Engineer: A tyrosine on one of the target's strands sits at the center of this site, with several binder side chains gathered around it. The target is a single-stranded DNA-binding protein from Cyanophyceae, and the binder is a 115-residue nanobody, numbered sequentially rather than by an antibody scheme.

The target sequence is MNNVMIIGHLGGDPEVKYFESGACTSRMLVYLNERYMKNGERQESTHRIPVEVWGKSAEYVANYLRQGSHVAVMGSLTEARWTDQATGENRSRLMVKALRVDNLTPKAGDQANDDNDGYEDEEF

The starting binder is QVQLQESGGGLVQAGGSLRLSCAVSGITFRDANMYWYRQAPGKQRELVAIILINGRTIYADSAKGRFTISRDNTKNTVYLQMDNLKPEDTAVYYCNARYGGEQYWGQGTQVTVSS

Co-folded model of the target and the binder:
Amino acid sequence: MNNVMIIGHLGGDPEVKYFESGACTSRMLVYLNERYMKNGERQESTHRIPVEVWGKSAEYVANYLRQGSHVAVMGSLTEARWTDQATGENRSRLMVKALRVDNLTPKAGDQANDDNDGYEDEEF
Amino acid sequence: QVQLQESGGGLVQAGGSLRLSCAVSGITFRDANMYWYRQAPGKQRELVAIILINGRTIYADSAKGRFTISRDNTKNTVYLQMDNLKPEDTAVYYCNARYGGEQYWGQGTQVTVSS
């Protein structure tokens, strides 16, 4: 079983790539904010999760999502591997291969009145 | 029915310019991603340029700096401006739309660049 479910915000516009065949992939960096108290003050820790999606979902991401978009991602954890051409070193990175990306960003007129956007509730 | 009609192809000398047009009917054009492909004799059809519904454009390496894709949602038309044309650009150019989970193709327009 290899399942990942995350909710966060995009740190930049999705990077979309098309191949000569018309196949499409999109890459995103999903920011997960963790909040905690230190010395009576609010603190934040941010985790940056690389996400890749293919096909129709990649086009959806390219069409409708942008920096700051609030998203839910469901997929699997995968290891991308490559050789660094500048150094010759073998490199790897954990990333999420998304099966589904949902846009949670409120539309105009639908926005909830919530000043705490971006908080994660660690008690769930 | 969905119709895509290309126009603007023809014969041009190297270094010249052409502007292709593709008129689209039968779909909600502003909700379609639009693509130009080309196919040279003996080669596979290849993607040339893309314009998304949000206005983002993406180009094949062979087209960057010379070709410009644009769209006019009031006329339901996508354009490909081709500048500094080379003999290697000789191909049938196809308009393609992705809409509602489906792809739609035009009949193609011939572009021939003489040396």
């Amino acid at each position: 079983m290899n399942n990942v479910m995350i909710i966060g915000h995009l740190g930049g516009d999705p990077e979309v790539k098309y191949f000569e065949s018309g196949a499409c992939t999109s890459r995103m960096l999903v920011y997960l904010n963790e909040r905690y108290m230190k010395n009576g003050e609010r603190q934040e820790s941010t985790h940056r999760i690389p996400v890749e999606v293919w096909g129709k979902s990649a086009e959806y991401v390219a069409n409708y999502l942008r920096q700051g978009s609030h998203v839910a991602v469901m997929g699997s954890l995968t290891e991308a591997r490559w050789t660094d051409q500048a150094t010759g070193e073998n490199r790897s990175r954990l990333m999420v291969k998304a099966l589904r990306v949902d846009n949670l960003t409120p539309k105009a007129g639908d926005q909830a009145n919530d000043d705490n956007d971006g908080y994660e509730d660690e008690e769930f | 029915q969905v119709q895509l009609q290309e126009s603007g192809g023809g014969l041009v000398q190297a270094g010249g310019s052409l502007r292709l047009s593709c008129a689209v009917s039968g779909i909600t054009f502003r909700d379609a991603n639009m693509y130009w492909y080309r196919q040279a004799p003996g080669k596979q059809r290849e993607l040339v340029a893309i314009i998304l519904i949000n206005g983002r454009t993406i180009y094949a390496d062979s087209a960057k700096g010379r070709f410009t894709i644009s769209r006019d949602n009031t006329k339901n038309t996508v354009y490909l401006q081709m500048d500094n044309l080379k003999p290697e650009d000789t191909a049938v150019y196809y308009c393609n739309a992705r809409y509602g989970g489906e792809q739609y193709w035009g009949q193609g327009t011939q572009v021939t660049v003489s040396s």

How do they meet?

Analyst: All the structures and effects here are computed from predicted interfaces, not measured. The binder's Tyr35, Leu47, Ile50 and Ile58 surround that tyrosine, target Tyr18. Binder Asn33, CDR2 residues 52 to 54 and Arg98 meet a target helix carrying Glu59, Ala62, Asn63 and Tyr64. Each candidate changes the template, meaning the best binder so far.

Engineer: Quick check on leucine in place of Ile53, serine in place of Asn54 and tyrosine in place of Arg98: gain, loss or wash?

Analyst: A large predicted loss, with no reliable pose. In the template, Asn54 hydrogen-bonds to the target helix, while Arg98 in CDR3 forms a salt bridge with target Glu59 and bonds to target Gly22's backbone. Tyrosine lacks that charge, but this candidate cannot separate the three changes.

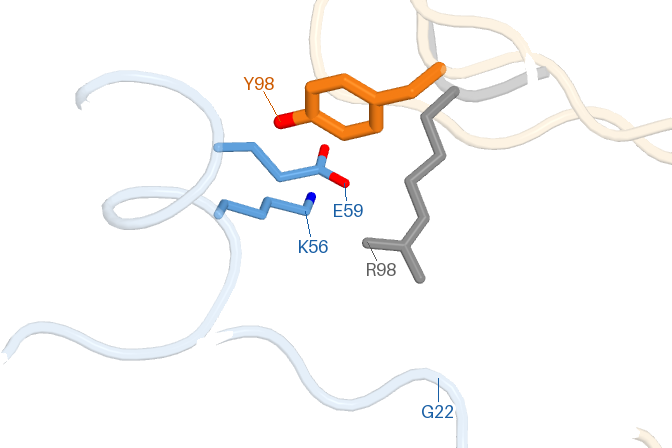
Tyrosine in place of Arg98 near target Gly22, Lys56 and Glu59, with the old side chain gray, the new one orange and target residues blue. These views use one predicted model apiece and draw its polar contacts as dashes; only those that persist from model to model count as bonds in the text.

Engineer: How would you label lysine in place of Asn33: gain, loss or neutral?

Analyst: A large loss, as modelled. This CDR1 asparagine hydrogen-bonds to target Asn63, and with lysine the binder cannot be placed confidently. A long, charged side chain probably fits poorly where a short amide sits.

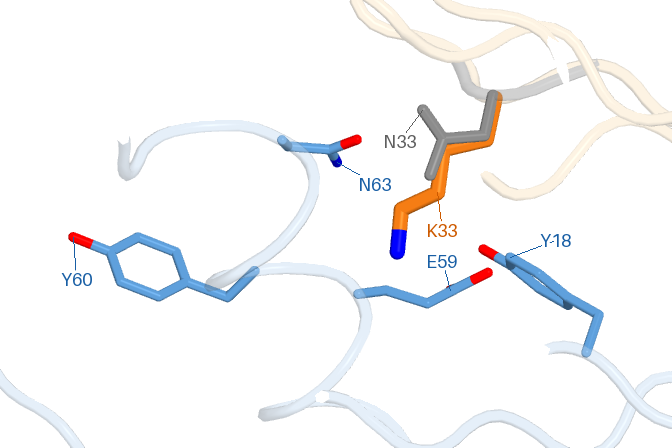
Lysine in place of Asn33, overlaid on the template's pose, with target Tyr18, Glu59 and Asn63.

Engineer: Tell me plainly whether leucine in place of Ile53, alone, helps or harms.

Analyst: It helps predicted binding, and this becomes the template. Both side chains rest against target Asn63 and Tyr64, so the contacts don't explain the gain. Branching farther from the backbone may let leucine settle more comfortably.

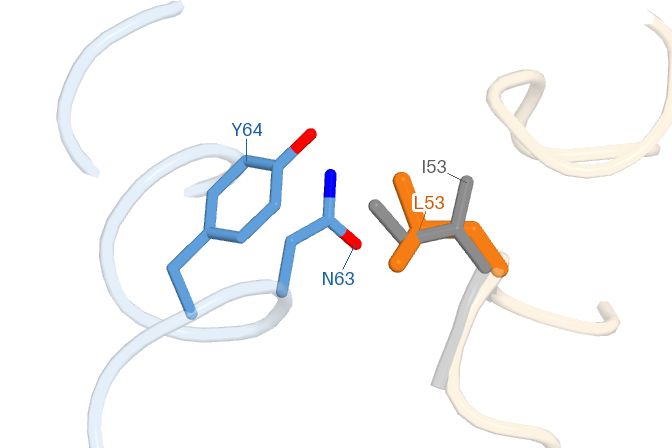
Leucine in place of Ile53, with target Asn63 and Tyr64.

Engineer: Does asparagine in place of Arg56 enhance predicted affinity over the template?

Analyst: No, it is greatly diminished. This CDR2 arginine donates a hydrogen bond to the backbone of target Pro14, and the candidate has no dependable pose. Asparagine may simply lack the reach.

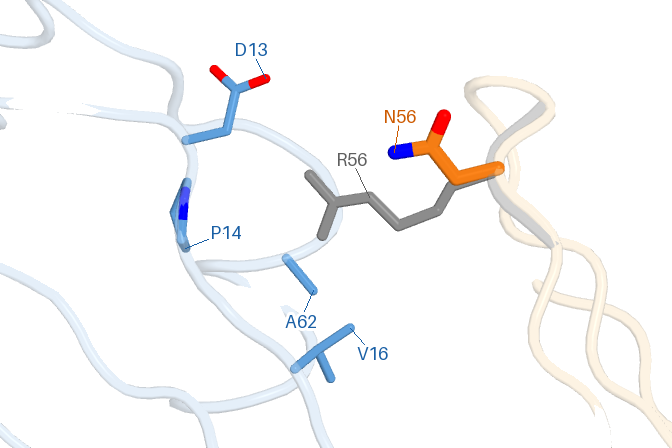
Asparagine in place of Arg56, overlaid on the template's pose, with target Asp13, Pro14, Val16 and Ala62.

Engineer: What is the expected effect of glutamine in place of Asn33?

Analyst: It is expected to diminish binding sharply. Glutamine keeps the hydrogen bond to target Asn63 and adds others to target Tyr18 and Glu59. But binder Tyr35 loses its hold on target Tyr18, and binder Leu52 leaves target Ala62. The extra length seems to disturb neighbors more than the new bonds repay.

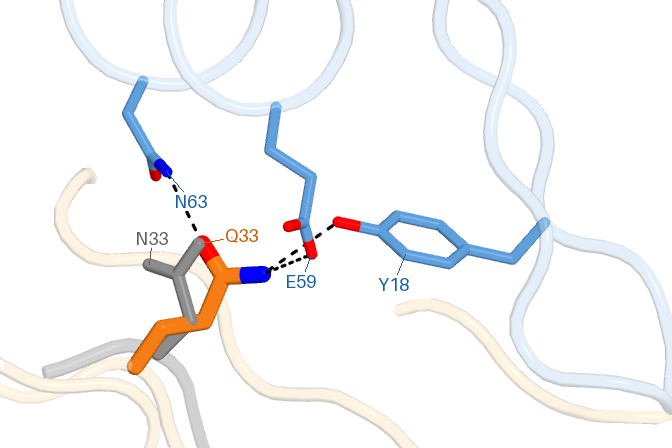
Glutamine in place of Asn33, with target Tyr18, Glu59 and Asn63.

Engineer: Valine in place of Asn33, glutamate in place of Leu52 and lysine in place of Arg98: gain, loss or wash?

Analyst: A heavy computed loss, without a trustworthy pose. Valine cannot make the side-chain bond to target Asn63, glutamate puts charge where leucine touches target Ala62, and lysine offers fewer hydrogen-bonding options than arginine. Any of these could contribute.

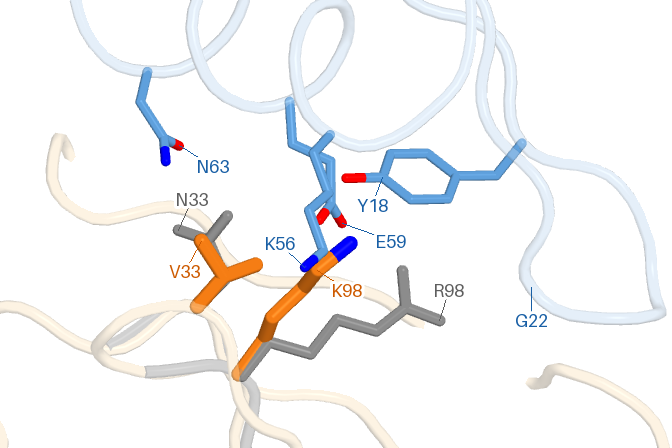
Lysine in place of Arg98 and valine in place of Asn33, overlaid on the template's pose, with target Tyr18, Gly22, Glu59 and Asn63.

Engineer: Label methionine in place of Tyr35, histidine in place of Ile58 and serine in place of Gly101.

Analyst: A predicted loss. Methionine touches target Tyr18 but lacks tyrosine's hydrogen bonds, histidine keeps only target Val16, and serine merely grazes target Lys56, which glycine's backbone bonds to. The pose shifts, giving binder Arg56 a salt bridge to target Asp13 but breaking binder Leu47's backbone bond with target Glu20. No single change can be blamed.

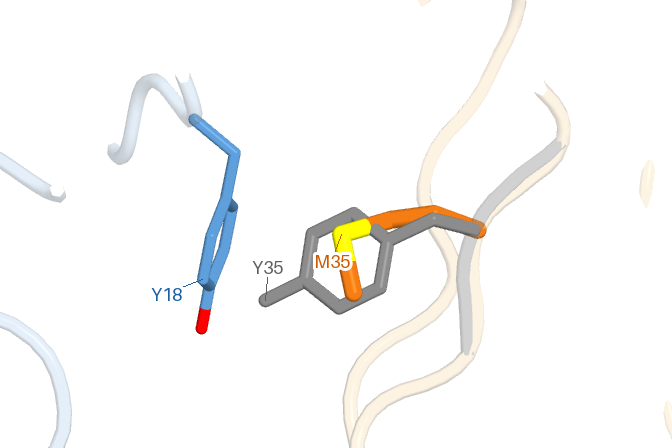
Methionine in place of Tyr35 beside target Tyr18, with the old binder overlaid on the new pose.

Engineer: Does arginine in place of Leu52 help or harm?

Analyst: It harms modelled binding. Arginine keeps this CDR2 position's contact with target Ala62, reaches target Val16 and bonds to target Tyr18 and Asn63. However, binder Tyr35 loses its bond to that tyrosine, and binder Leu47 its packing there. The larger residue may be crowding out useful contacts.

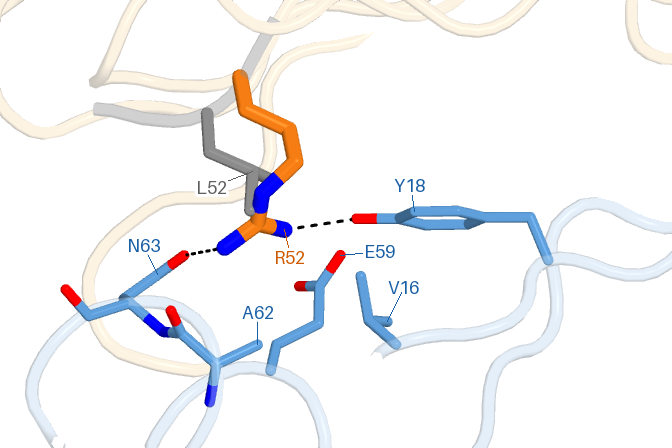
Arginine in place of Leu52, with target Val16, Tyr18, Ala62 and Asn63.

Engineer: Is computed affinity enhanced with only serine in place of Asn54?

Analyst: No, it falls steeply, and the pose becomes uncertain. Asparagine bonds to the backbone of target Ala62 and Asn63, which serine is probably too short to bridge. This change could suffice to explain the first candidate's loss.

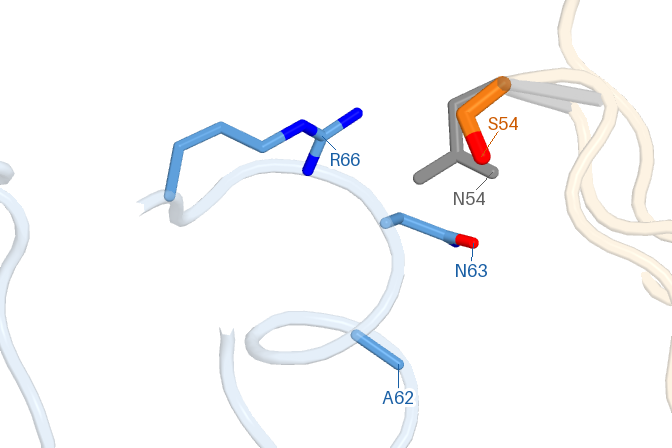
Serine in place of Asn54, overlaid on the template's pose, with target Ala62, Asn63 and Arg66.

Engineer: What should I expect from phenylalanine in place of Ile58?

Analyst: It is expected to enhance binding, and it joins Leu53 in the template. The ring keeps target Val16 and Tyr18 and reaches Glu122 and Phe124 in the target's tail. Binder Arg56 also settles against target Val16. The broader packing apparently outweighs a lost bond between binder Tyr35 and target Tyr18.

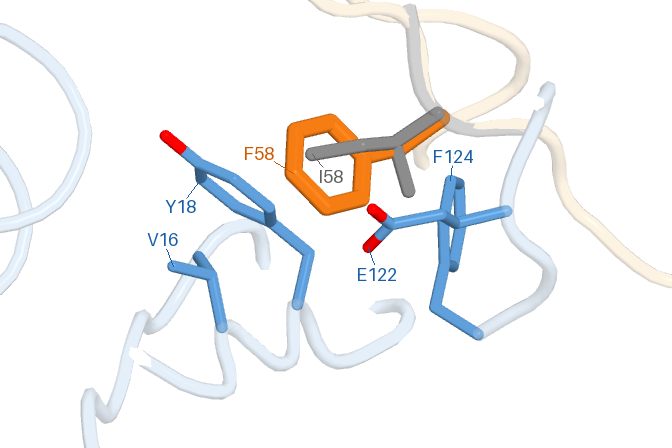
Phenylalanine in place of Ile58, the old binder overlaid on the new pose, with target Val16, Tyr18, Glu122 and Phe124.

Engineer: Quick check on arginine in place of Gly100: gain, loss or wash?

Analyst: A predicted loss. Neither residue makes lasting contact with the target, though binder Tyr35 stops resting on target Tyr18. The effect looks indirect, perhaps because CDR3 benefits from glycine's flexibility.

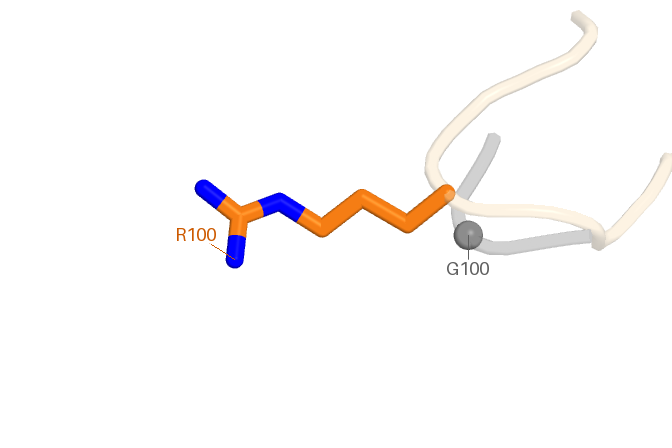
Arginine in place of Gly100, with no target residue near enough to draw.

Engineer: How do you label phenylalanine in place of Tyr35, phenylalanine in place of Leu52 and arginine in place of Thr57?

Analyst: A large modelled loss, with no convincing placement. The changes remove the Tyr35 hydroxyl that bonds to target Glu59, add bulk beside target Ala62 and replace a threonine bonded to target Asp121. Their separate costs are unknown.

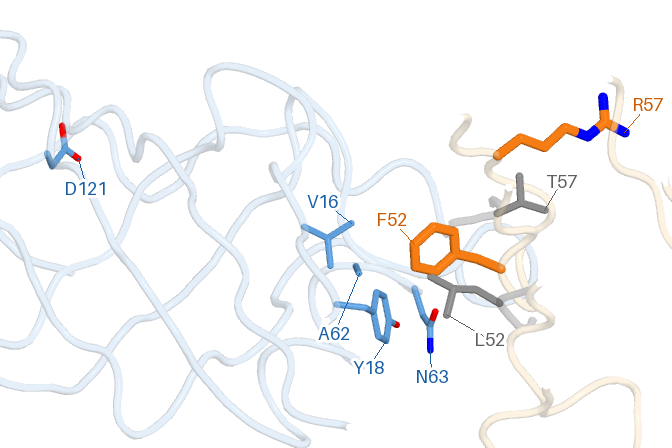
Phenylalanine in place of Leu52 and arginine in place of Thr57, with target Val16, Tyr18, Ala62 and Asp121.

Engineer: Plainly, does isoleucine in place of Thr57 help or harm?

Analyst: Neither, really, in the prediction, so the template stays. This CDR2 threonine bonds to target Asp121 and pairs backbone to backbone with target Glu122, while isoleucine holds no consistent contact. Those bonds to the tail seem to be worth little.

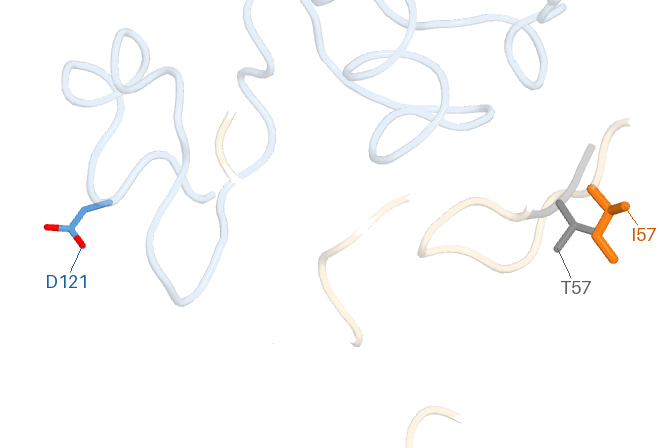
Isoleucine in place of Thr57, with target Asp121.

Engineer: Do isoleucine in place of Thr57, phenylalanine in place of Tyr99 and arginine in place of Glu102 together enhance predicted affinity?

Analyst: No, it is comparable, and none is kept. The threonine's bonds go again, and neither CDR3 position steadily touches the target before or after. In a shifted pose, binder Tyr37 meets target Gly22, and binder Arg98 and Gln103 meet target Phe124, with no evident net benefit.

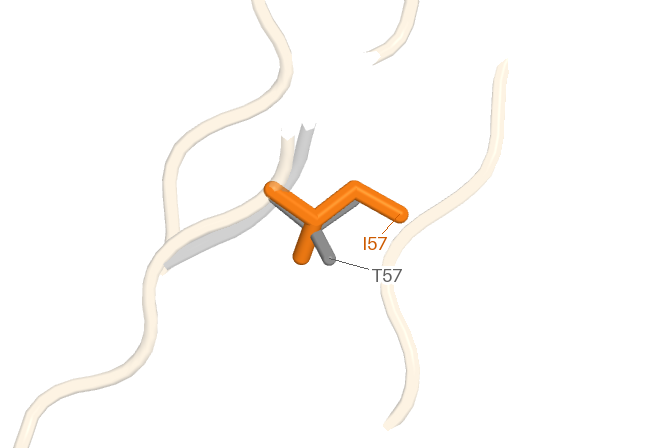
Isoleucine in place of Thr57, the old binder overlaid on the new pose, with no target residue near enough to draw.

Engineer: What is the expected effect of tyrosine in place of Phe58, phenylalanine in place of Tyr59 and lysine in place of Arg98?

Analyst: They are expected to diminish binding. The pose moves, and binder positions 58 and 59 both release the target's tail. Lysine keeps the salt bridge to target Glu59 but loses the bond to target Gly22's backbone. The cost could lie in either region.

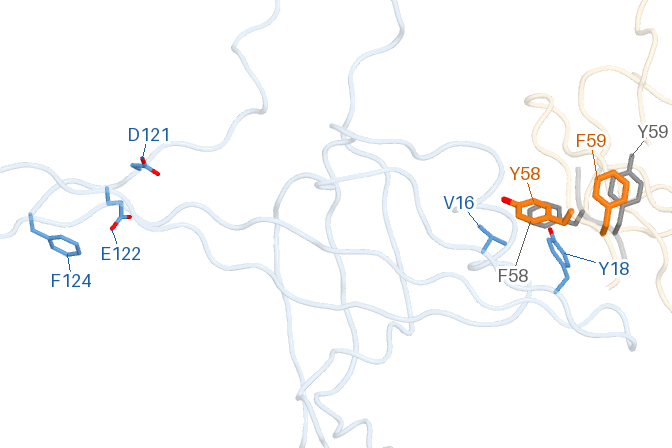
Tyrosine in place of Phe58 and phenylalanine in place of Tyr59, with target Val16, Tyr18, Asp121, Glu122 and Phe124.

Engineer: Valine in place of Leu53: gain, loss or wash?

Analyst: A computed loss. Valine still touches target Asn63 and Tyr64. Like isoleucine it branches next to the backbone, and it is smaller, so leucine's shape probably covers this patch better than either.

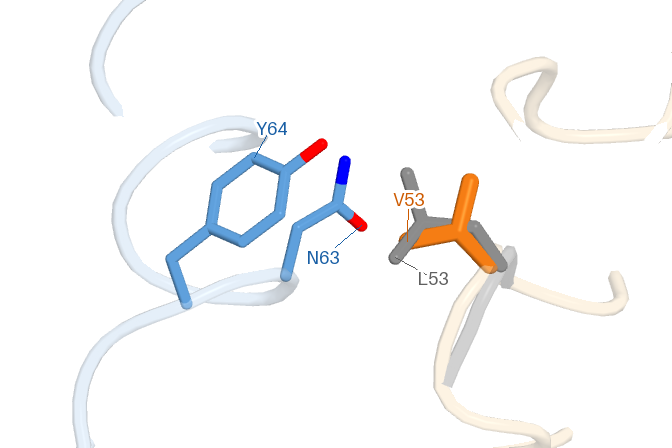
Valine in place of Leu53, with target Asn63 and Tyr64.

Engineer: What label goes on valine in place of Leu52?

Analyst: A large predicted loss, with no reliable docking. Valine may fall short of target Ala62, which leucine reaches. Since arginine also loses here, the position seems to need a nonpolar side chain of about leucine's length.

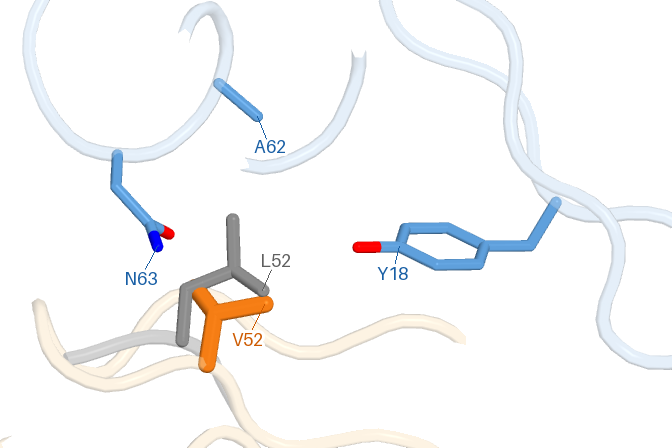
Valine in place of Leu52, with target Tyr18, Ala62 and Asn63.

Engineer: Do valine in place of Tyr35, leucine in place of Gly55 and arginine in place of Glu102 help or harm?

Analyst: They help predicted binding, and all three enter the template. None of the new residues keeps a steady target contact, whereas Tyr35 engages target Tyr18 and Glu59, and Gly55 brushes target Asn116. The pose shifts, so binder Asn33 now bonds to and rests against target Glu59, and binder Tyr37 meets target Gly22. That reseating may explain the gain, but no one change can be credited.

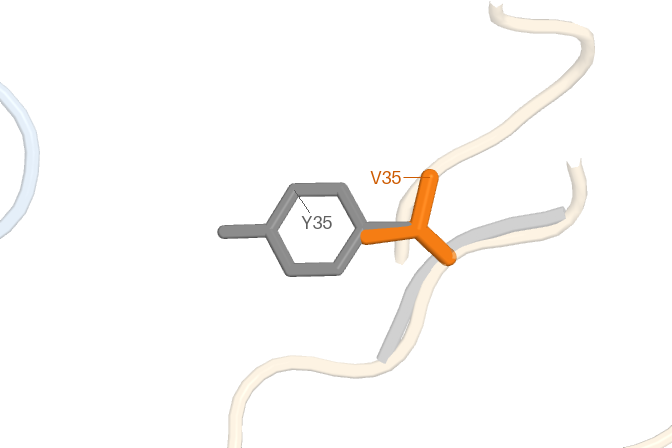
Valine in place of Tyr35, the old binder overlaid on the new pose, with no target residue near enough to draw.

Engineer: Is modelled affinity enhanced by valine in place of Leu53, tyrosine in place of Arg56 and asparagine in place of Gly101?

Analyst: No, it is much diminished, and no clear pose emerges. In the template, Leu53 covers target Asn63 and Tyr64, Arg56 lies against target Val16, and Gly101's backbone bonds to target Lys56. The valine is unfavorable alone in an earlier template, and the other changes may add to that.

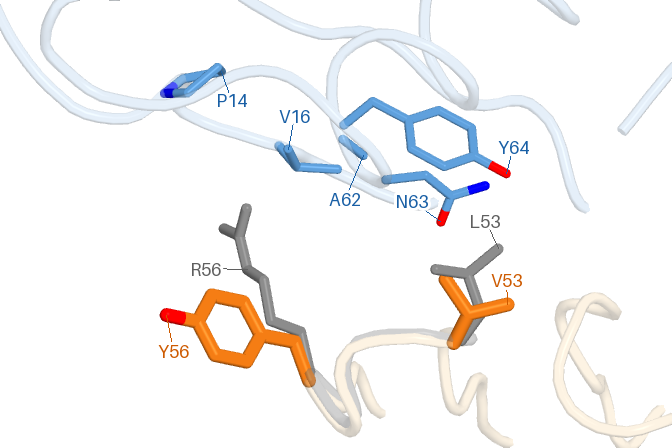
Tyrosine in place of Arg56 and valine in place of Leu53, overlaid on the template's pose, with target Pro14, Val16, Asn63 and Tyr64.

Engineer: Which design comes out best overall?

Analyst: The one with valine in place of Tyr35, leucine in place of Ile53, leucine in place of Gly55, phenylalanine in place of Ile58 and arginine in place of Glu102. It is predicted to bind far better than the start, with a confidently modelled interface.

Its sequence is QVQLQESGGGLVQAGGSLRLSCAVSGITFRDANMVWYRQAPGKQRELVAIILLNLRTFYADSAKGRFTISRDNTKNTVYLQMDNLKPEDTAVYYCNARYGGRQYWGQGTQVTVSS

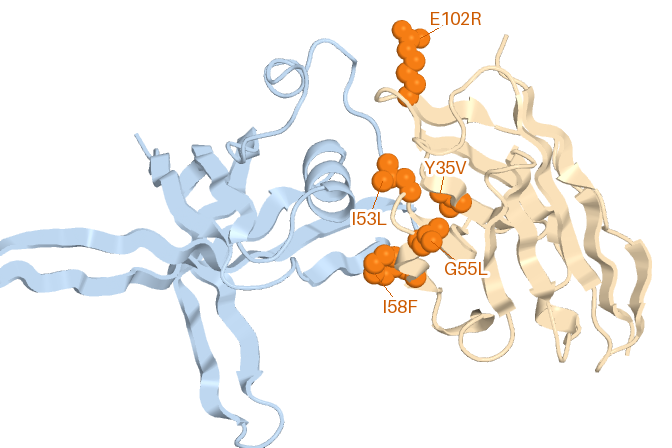
The whole final complex, target pale blue and binder pale orange, with side chains that differ from the start as orange spheres.

Engineer: So what does this target want from a binder?

Analyst: The predictions favor nonpolar packing around target Tyr18, supplied by binder Leu47, Ile50, Leu52 and Phe58, with Leu47's backbone bonded to target Glu20. Along the target helix they favor leucines at binder positions 52 and 53 and asparagines at 33 and 54, whose short amides appear to suit the spacing.

They also favor keeping binder Arg56 against target Val16. Binder Arg98 links target Glu59 and Gly22, and binder Gly101 bonds to target Lys56, though neither is changed alone, so their importance is less certain. Binder position 57 tolerates isoleucine, and tyrosine at 35 is dispensable in at least one combination.

The predictions argue against shortening binder residues 52, 53, 54 or 56, lengthening 33, or putting arginine at 52 or 100. Bonds from binder position 57 to the target's tail appear to add little, and extra hydrogen bonds do not seem to pay when they disturb the packing around target Tyr18.